Student: How does a nanobody grip a site that sets greasy side chains beside a run of acidic ones? The target is an amidase from an unclassified Mycobacterium, possibly just one domain.

Target: MTRKHLVWLALGVLVLAGCSTSRPSAGVGAPSVSMSATAPAGPVSGNQVNIDEFAFVPLTLTVAAGTTVTWTNHDEEPHTVAASDGSFRSPGMGTGGTFSHTFSAPGKFDYICSIHPMMHGTVVVTS

Starting nanobody: QVQLQESGGGLVQPGGSLRLSCAASGTMSRTGGLGWYRQAPGKERELVASINGGDNTYYAESVEGRFTISRDNVKNTLYLQMNSLKPEDTAMYYCRDYRHKSWGQGTQVTVSS

In silico complex, binder last:
Amino acid sequence: MTRKHLVWLALGVLVLAGCSTSRPSAGVGAPSVSMSATAPAGPVSGNQVNIDEFAFVPLTLTVAAGTTVTWTNHDEEPHTVAASDGSFRSPGMGTGGTFSHTFSAPGKFDYICSIHPMMHGTVVVTS
Amino acid sequence: QVQLQESGGGLVQPGGSLRLSCAASGTMSRTGGLGWYRQAPGKERELVASINGGDNTYYAESVEGRFTISRDNVKNTLYLQMNSLKPEDTAMYYCRDYRHKSWGQGTQVTVSS
């Protein structure tokens, strides 16, 4: 639970006399259907890689130069992202942990999990 | 809890072949990754080969081209086919289930002329 500044939106209706909120426009935890070990089904889109079941998804990601790619670990085991050419290396990522890297130059960047090296991935960076 | 048991080790001449098996007491269809490790006398245990559920594999440089890791999800068994064996392959071989953090008790492979 985050103590966001939004919590301070007390509009004088602080007293919840109506025991049930009949249809609030907001006020529910956004990811109520995507909690626990099943992470939200965020789109596997052009700049995100999910780590799930000891695999990088997608296996190959194609992005334009200047794109920041974000890895998110959905496994309970820790994982890393380590480029084969040494150009980037994450710390260990626990469950829900993320790592981001900005690819400024075109190229093909193979990487592994350094803990579980059968886990392979590739980022292809275009002009 | 998954318990693992290796078998198939033995004494073999250089150039020979062995196939190791690792049987699991639980289902490996829920494991995210499996590996074969080895430990020679006086050395640390080292990763030889590993495989995930998508059939992505890793092989140590010293065994690539000679060893093949595979799994049979129906039989709940992990395999290591070892061809062109060398004296340097002499070690106790262990299987590992990463998700259950389990080790087998090991099977000895001895390559000697």

Tutor: Nonpolar groups need close cover, while charged ones need partners or water. Numbering each chain sequentially, the target offers Phe54, His116, Pro117 and Met118 alongside acidic Asp75, Glu76 and Glu77. Every structure and outcome here is predicted, with no affinity measurements behind it.

Student: What does G32R/N56Q/T57I do?

Tutor: Predicted affinity rises, making this candidate the incumbent. In CDR1, Gly32 only grazes the target, whereas Arg32 packs against target Phe54 and forms a salt bridge with Glu77. In CDR2, Gln56 turns a faint contact into packing and hydrogen bonds with target His120, while Ile57 stays marginal. Binder Arg99 loses target Phe54 and Asp75. No single edit can take the credit.

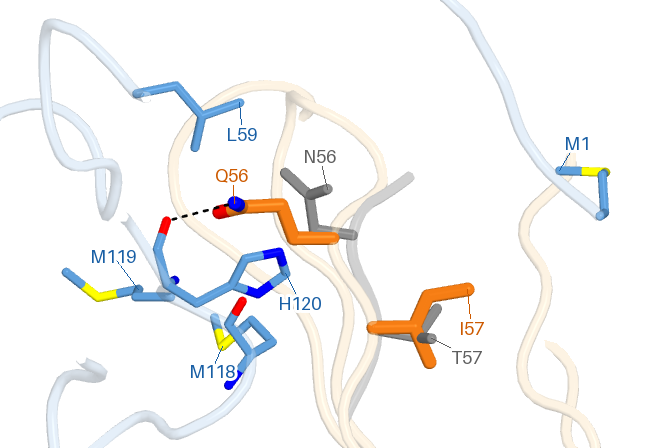
N56Q and T57I near target Met118 and His120, with old side chains gray, new ones orange and target residues blue. Dashes in these pictures mark polar contacts in a single prediction; the text goes by what most predictions agree on, which may be fewer bonds.

Student: And S50I, in CDR2?

Tutor: Predicted affinity falls sharply. Ser50 brushes target Met118; isoleucine presses against both Met118 and Phe54, but the nanobody adopts a different pose. The branched side chain may not fit the original arrangement.

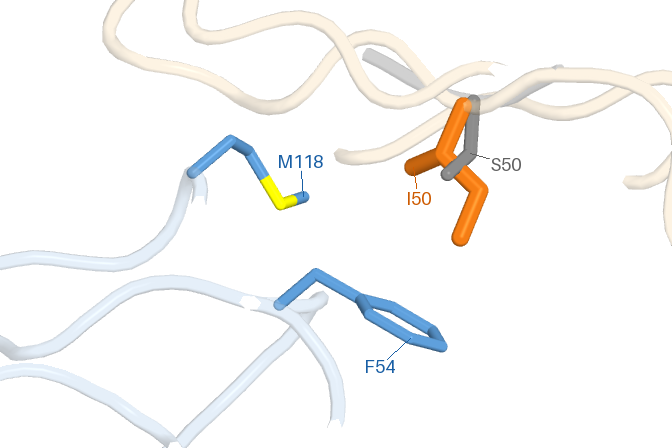
S50I beside target Phe54 and Met118.

Student: What about G53L/Q56F/Y58R?

Tutor: It brings a steep fall in predicted affinity, and no reliable pose emerges. Binder Gly53 has no steady contact to lose, but phenylalanine cannot reproduce Gln56's hydrogen bonds, and Tyr58's ring no longer covers target Pro117 and Met118. Any of the edits could contribute.

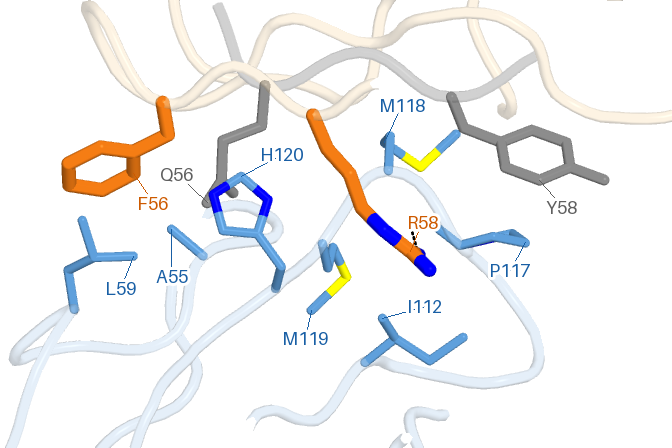
Q56F and Y58R near target Pro117, Met118 and His120.

Student: Suppose we take Q56N alone?

Tutor: Predicted affinity falls a long way, leaving the pose uncertain. Asparagine keeps the amide but is a carbon shorter, so Gln56's reach to target His120 probably matters in this incumbent.

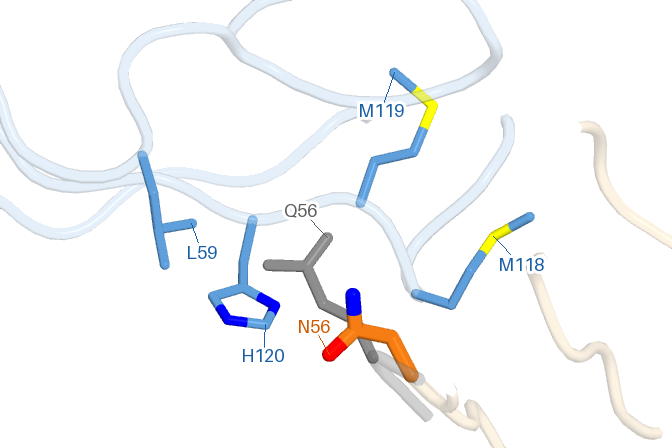
Q56N near target Met119 and His120.

Student: How does Y58T fare?

Tutor: Here predicted affinity falls heavily. Threonine hydrogen-bonds to target His120 and the Pro117 backbone, and as the pose shifts, binder Asn52 gains packing on target Phe54. Apparently these do not replace a ring lying over Pro117 and Met118.

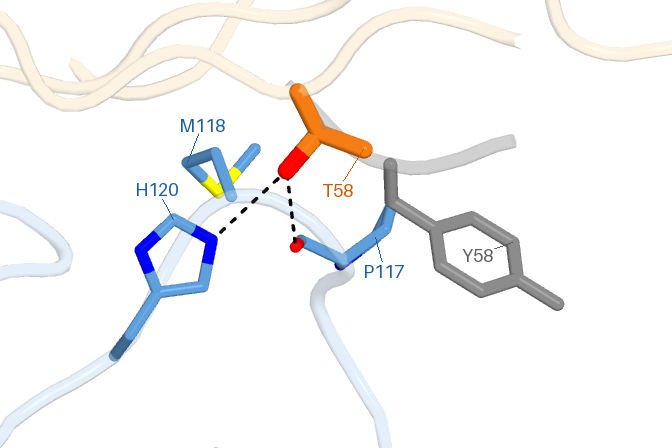
Y58T with target Pro117, Met118 and His120.

Student: What happens with T31H/R32W/S50Y?

Tutor: A large fall in predicted affinity follows, without a dependable pose. The edits replace Thr31, which rests on target Glu53, remove Arg32's charge and greatly enlarge position 50. Crowding is plausible, but their effects cannot be separated.

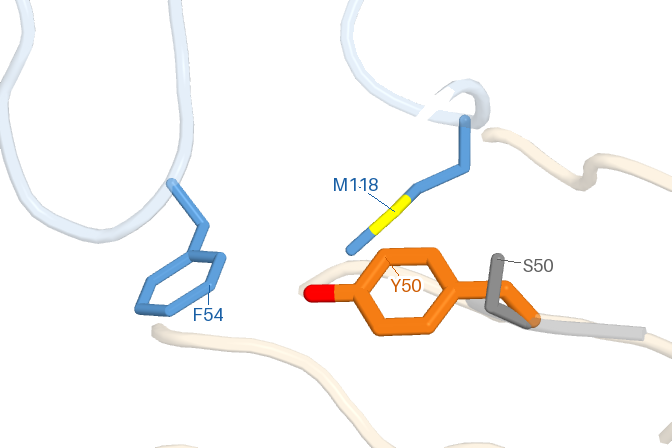
S50Y, laid onto the earlier pose, beside target Phe54 and Met118.

Student: And Y58H?

Tutor: Predicted affinity holds about level, so the incumbent keeps tyrosine. Histidine covers the same target residues, Pro117 and Met118, suggesting that a smaller polar ring can do the job.

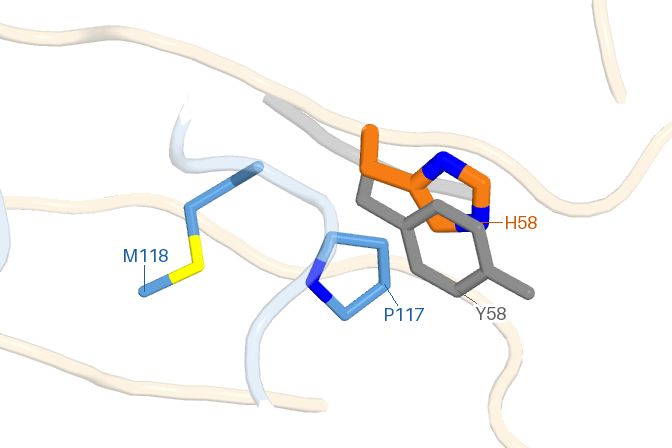
Y58H against target Pro117 and Met118.

Student: What does G53S do in CDR2?

Tutor: Predicted affinity falls. Serine adds only a glancing touch on target Glu53, which does not explain the loss. Perhaps the loop benefits from glycine's backbone freedom.

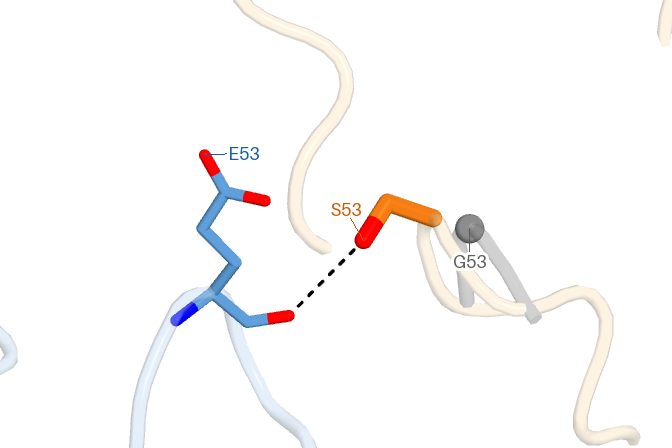
Binder edit G53S near target Glu53.

Student: What comes of R32I?

Tutor: Predicted affinity rises, and this becomes the incumbent. Isoleucine gives up the salt bridge to target Glu77 and only skims Phe54. However, CDR3's Arg99 recovers target Phe54 and its Asp75 salt bridge, and also packs against Glu77. The two arginines may have been competing for one acidic patch.

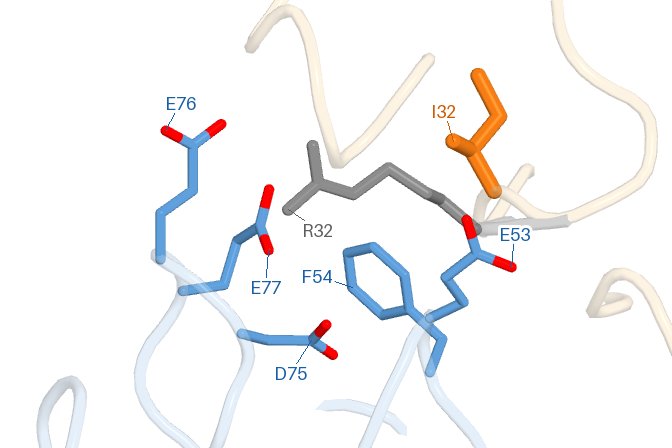
R32I near target Phe54, Asp75 and Glu77.

Student: How about S50A/Y98F/R99G?

Tutor: Predicted affinity falls markedly. Ala50 still meets target Met118, and Phe98 keeps Tyr98's contacts with target Phe54, His116 and Met118. Glycine, though, loses Arg99's packing and its salt bridges to target Asp75, Glu76 and Glu77. That is the likeliest cause, although two hydroxyls disappear as well.

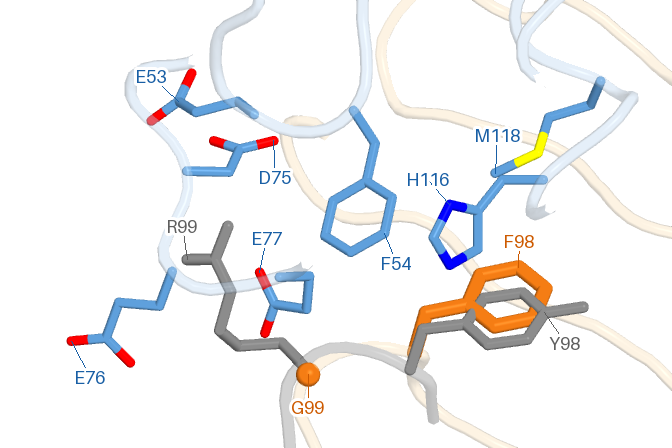
Y98F and R99G with target Phe54, His116 and the acidic residues Asp75 to Glu77.

Student: And Y58N?

Tutor: The fall in predicted affinity is large, and the pose is unresolved. Asparagine is polar like histidine, but presumably offers too little surface to cover target Pro117 and Met118.

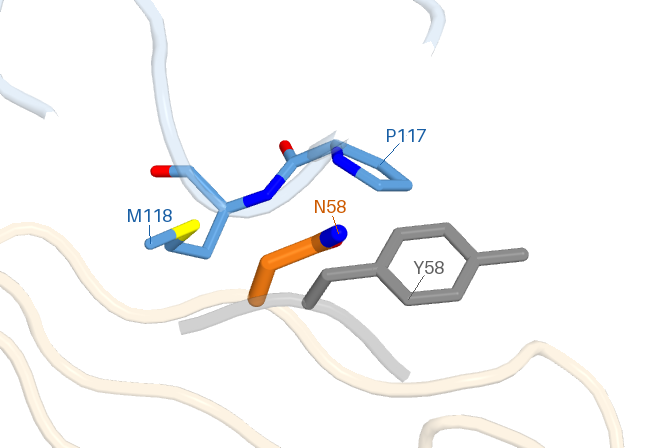
Y58N near target Pro117 and Met118.

Student: What does G33W do in CDR1?

Tutor: Predicted affinity falls steeply, with no trustworthy pose. Gly33 sits just within reach of target Phe54 and Met118, and tryptophan's double ring probably overfills that gap.

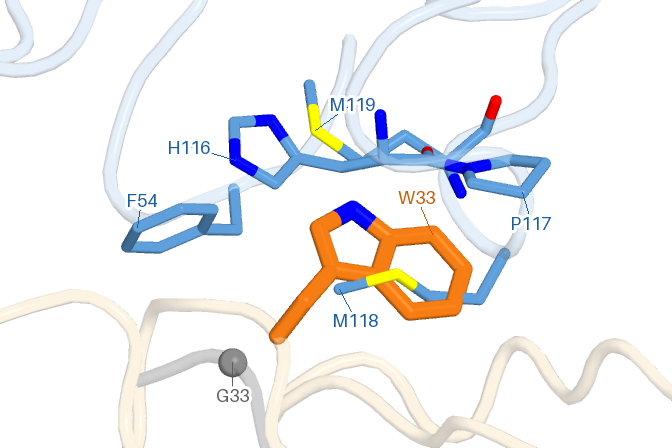
G33W, laid onto the earlier pose, near target Phe54 and Met118.

Student: What about S50G/I51P/I57L?

Tutor: For this candidate, predicted affinity falls far and no convincing pose appears. Ser50 packs against target Met118 in the incumbent, while both isoleucines merely brush it. Glycine removes that packing and proline could distort the backbone, but neither is examined alone.

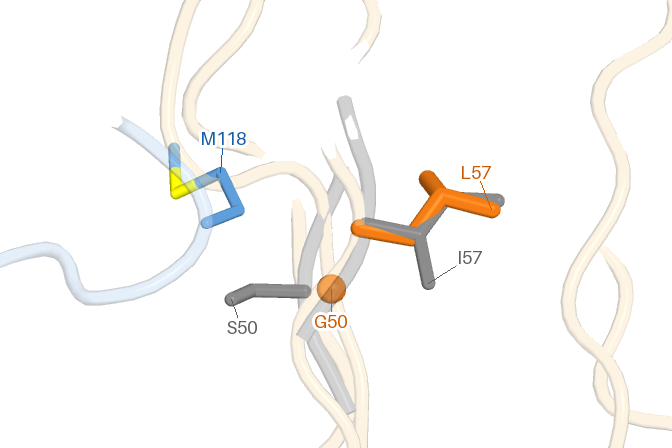
S50G and I57L, laid onto the earlier pose, near target Met118.

Student: And Y58R by itself?

Tutor: Predicted affinity falls sharply, and the pose cannot be placed reliably. A flexible, charged chain seems a poor substitute for a ring over nonpolar target Pro117 and Met118.

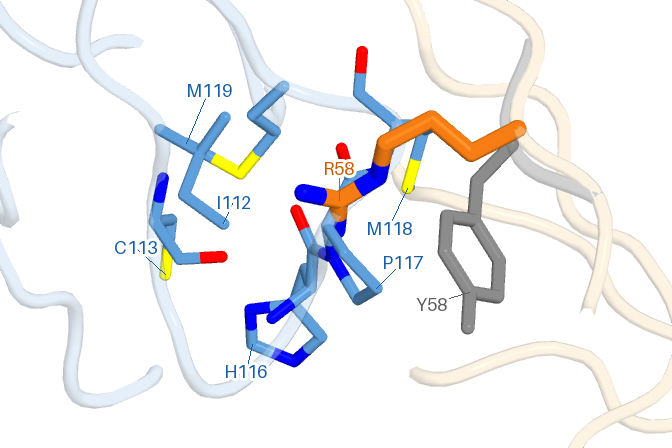
Y58R, laid onto the earlier pose, near target Pro117 and Met118.

Student: How does Y58F compare?

Tutor: Predicted affinity falls, though less drastically. Phenylalanine retains the packing on target Pro117 and Met118, so contacts do not explain it. Since histidine is tolerated, a ring bearing a polar group may suit this position best.

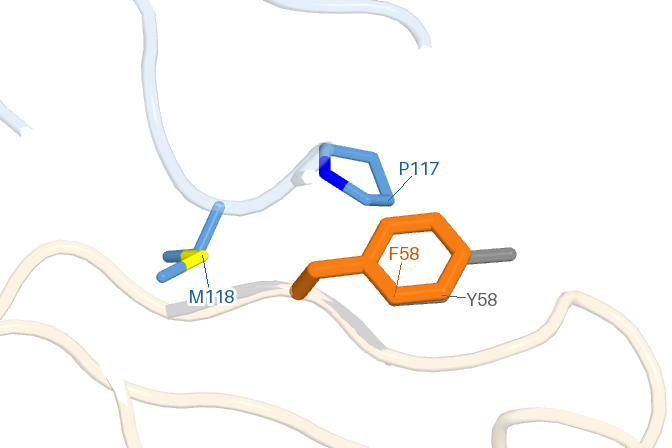
Y58F against target Pro117 and Met118.

Student: What happens with G33A?

Tutor: Predicted affinity rises, giving a new incumbent. Alanine's methyl turns glycine's faint touch into packing on target Phe54, and neighbouring binder Ile32 now rests against target Glu53. The gap seems to suit a methyl, though not tryptophan.

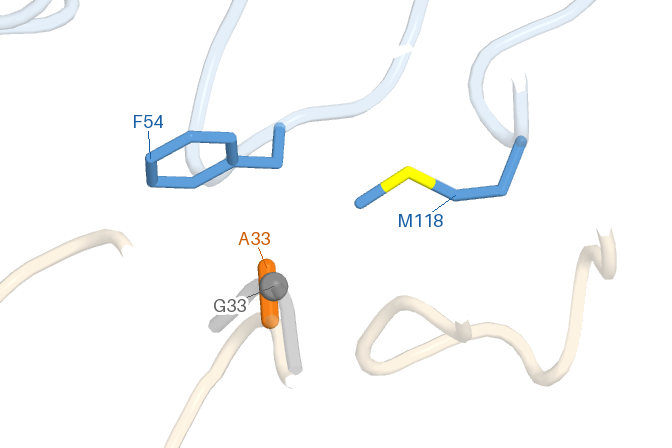
G33A beside target Phe54 and Met118.

Student: And Y98L, in CDR3?

Tutor: Predicted affinity falls. Leucine keeps target Phe54 but loses His116 and Met118, and binder Arg99 loses its salt bridges to target Asp75 and Glu77. Tyrosine's ring may both span the patch and help position its neighbour.

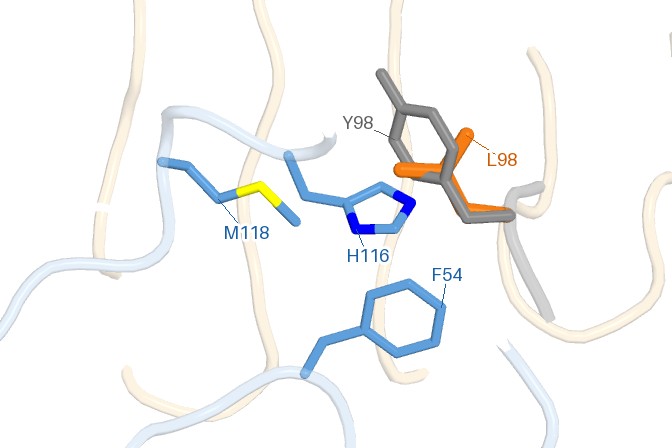
Y98L with target Phe54, His116 and Met118.

Student: Which design comes out best overall?

Tutor: The one carrying G32I/G33A/N56Q/T57I. Its predicted affinity is far above the starting design's, and its interface is modelled with confidence.

Final nanobody: QVQLQESGGGLVQPGGSLRLSCAASGTMSRTIALGWYRQAPGKERELVASINGGDQIYYAESVEGRFTISRDNVKNTLYLQMNSLKPEDTAMYYCRDYRHKSWGQGTQVTVSS

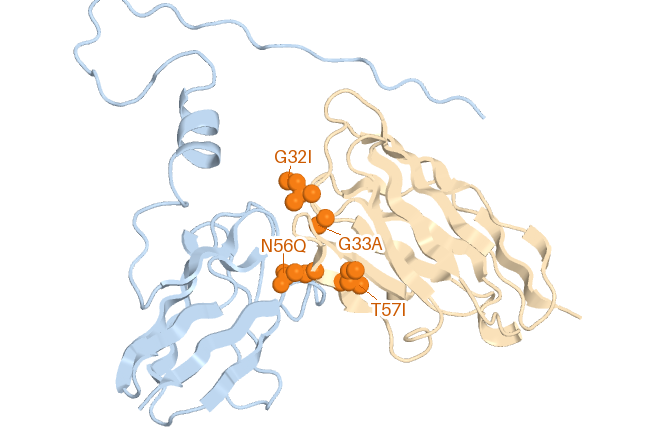
The final complex, with the target pale blue, the binder pale orange and side chains that differ from the start as orange spheres.

Student: So what does this target want from a binder?

Tutor: The predictions favor close cover of its nonpolar patch, with polar partners around it. On the binder, that means Tyr98 spanning target Phe54, His116 and Met118, and a polar ring, tyrosine or histidine, at 58 over target Pro117 and Met118. Gln56 supplies an amide long enough to reach the backbone of target His120, and Arg99 pairs with target Asp75 and Glu77. Framework Leu47 on target Pro117, and CDR2's Asn52 hydrogen-bonding to the target's Phe54 backbone, are present from the start, though never varied.

They also favor small binder residues where room seems limited: alanine at 33, serine at 50 and glycine at 53. Isoleucine is preferred to a second arginine at 32. They disfavor bulk at 33 or 50, shortening Gln56, losing the ring at 58 or 98, and probably stripping away Arg99's side chain.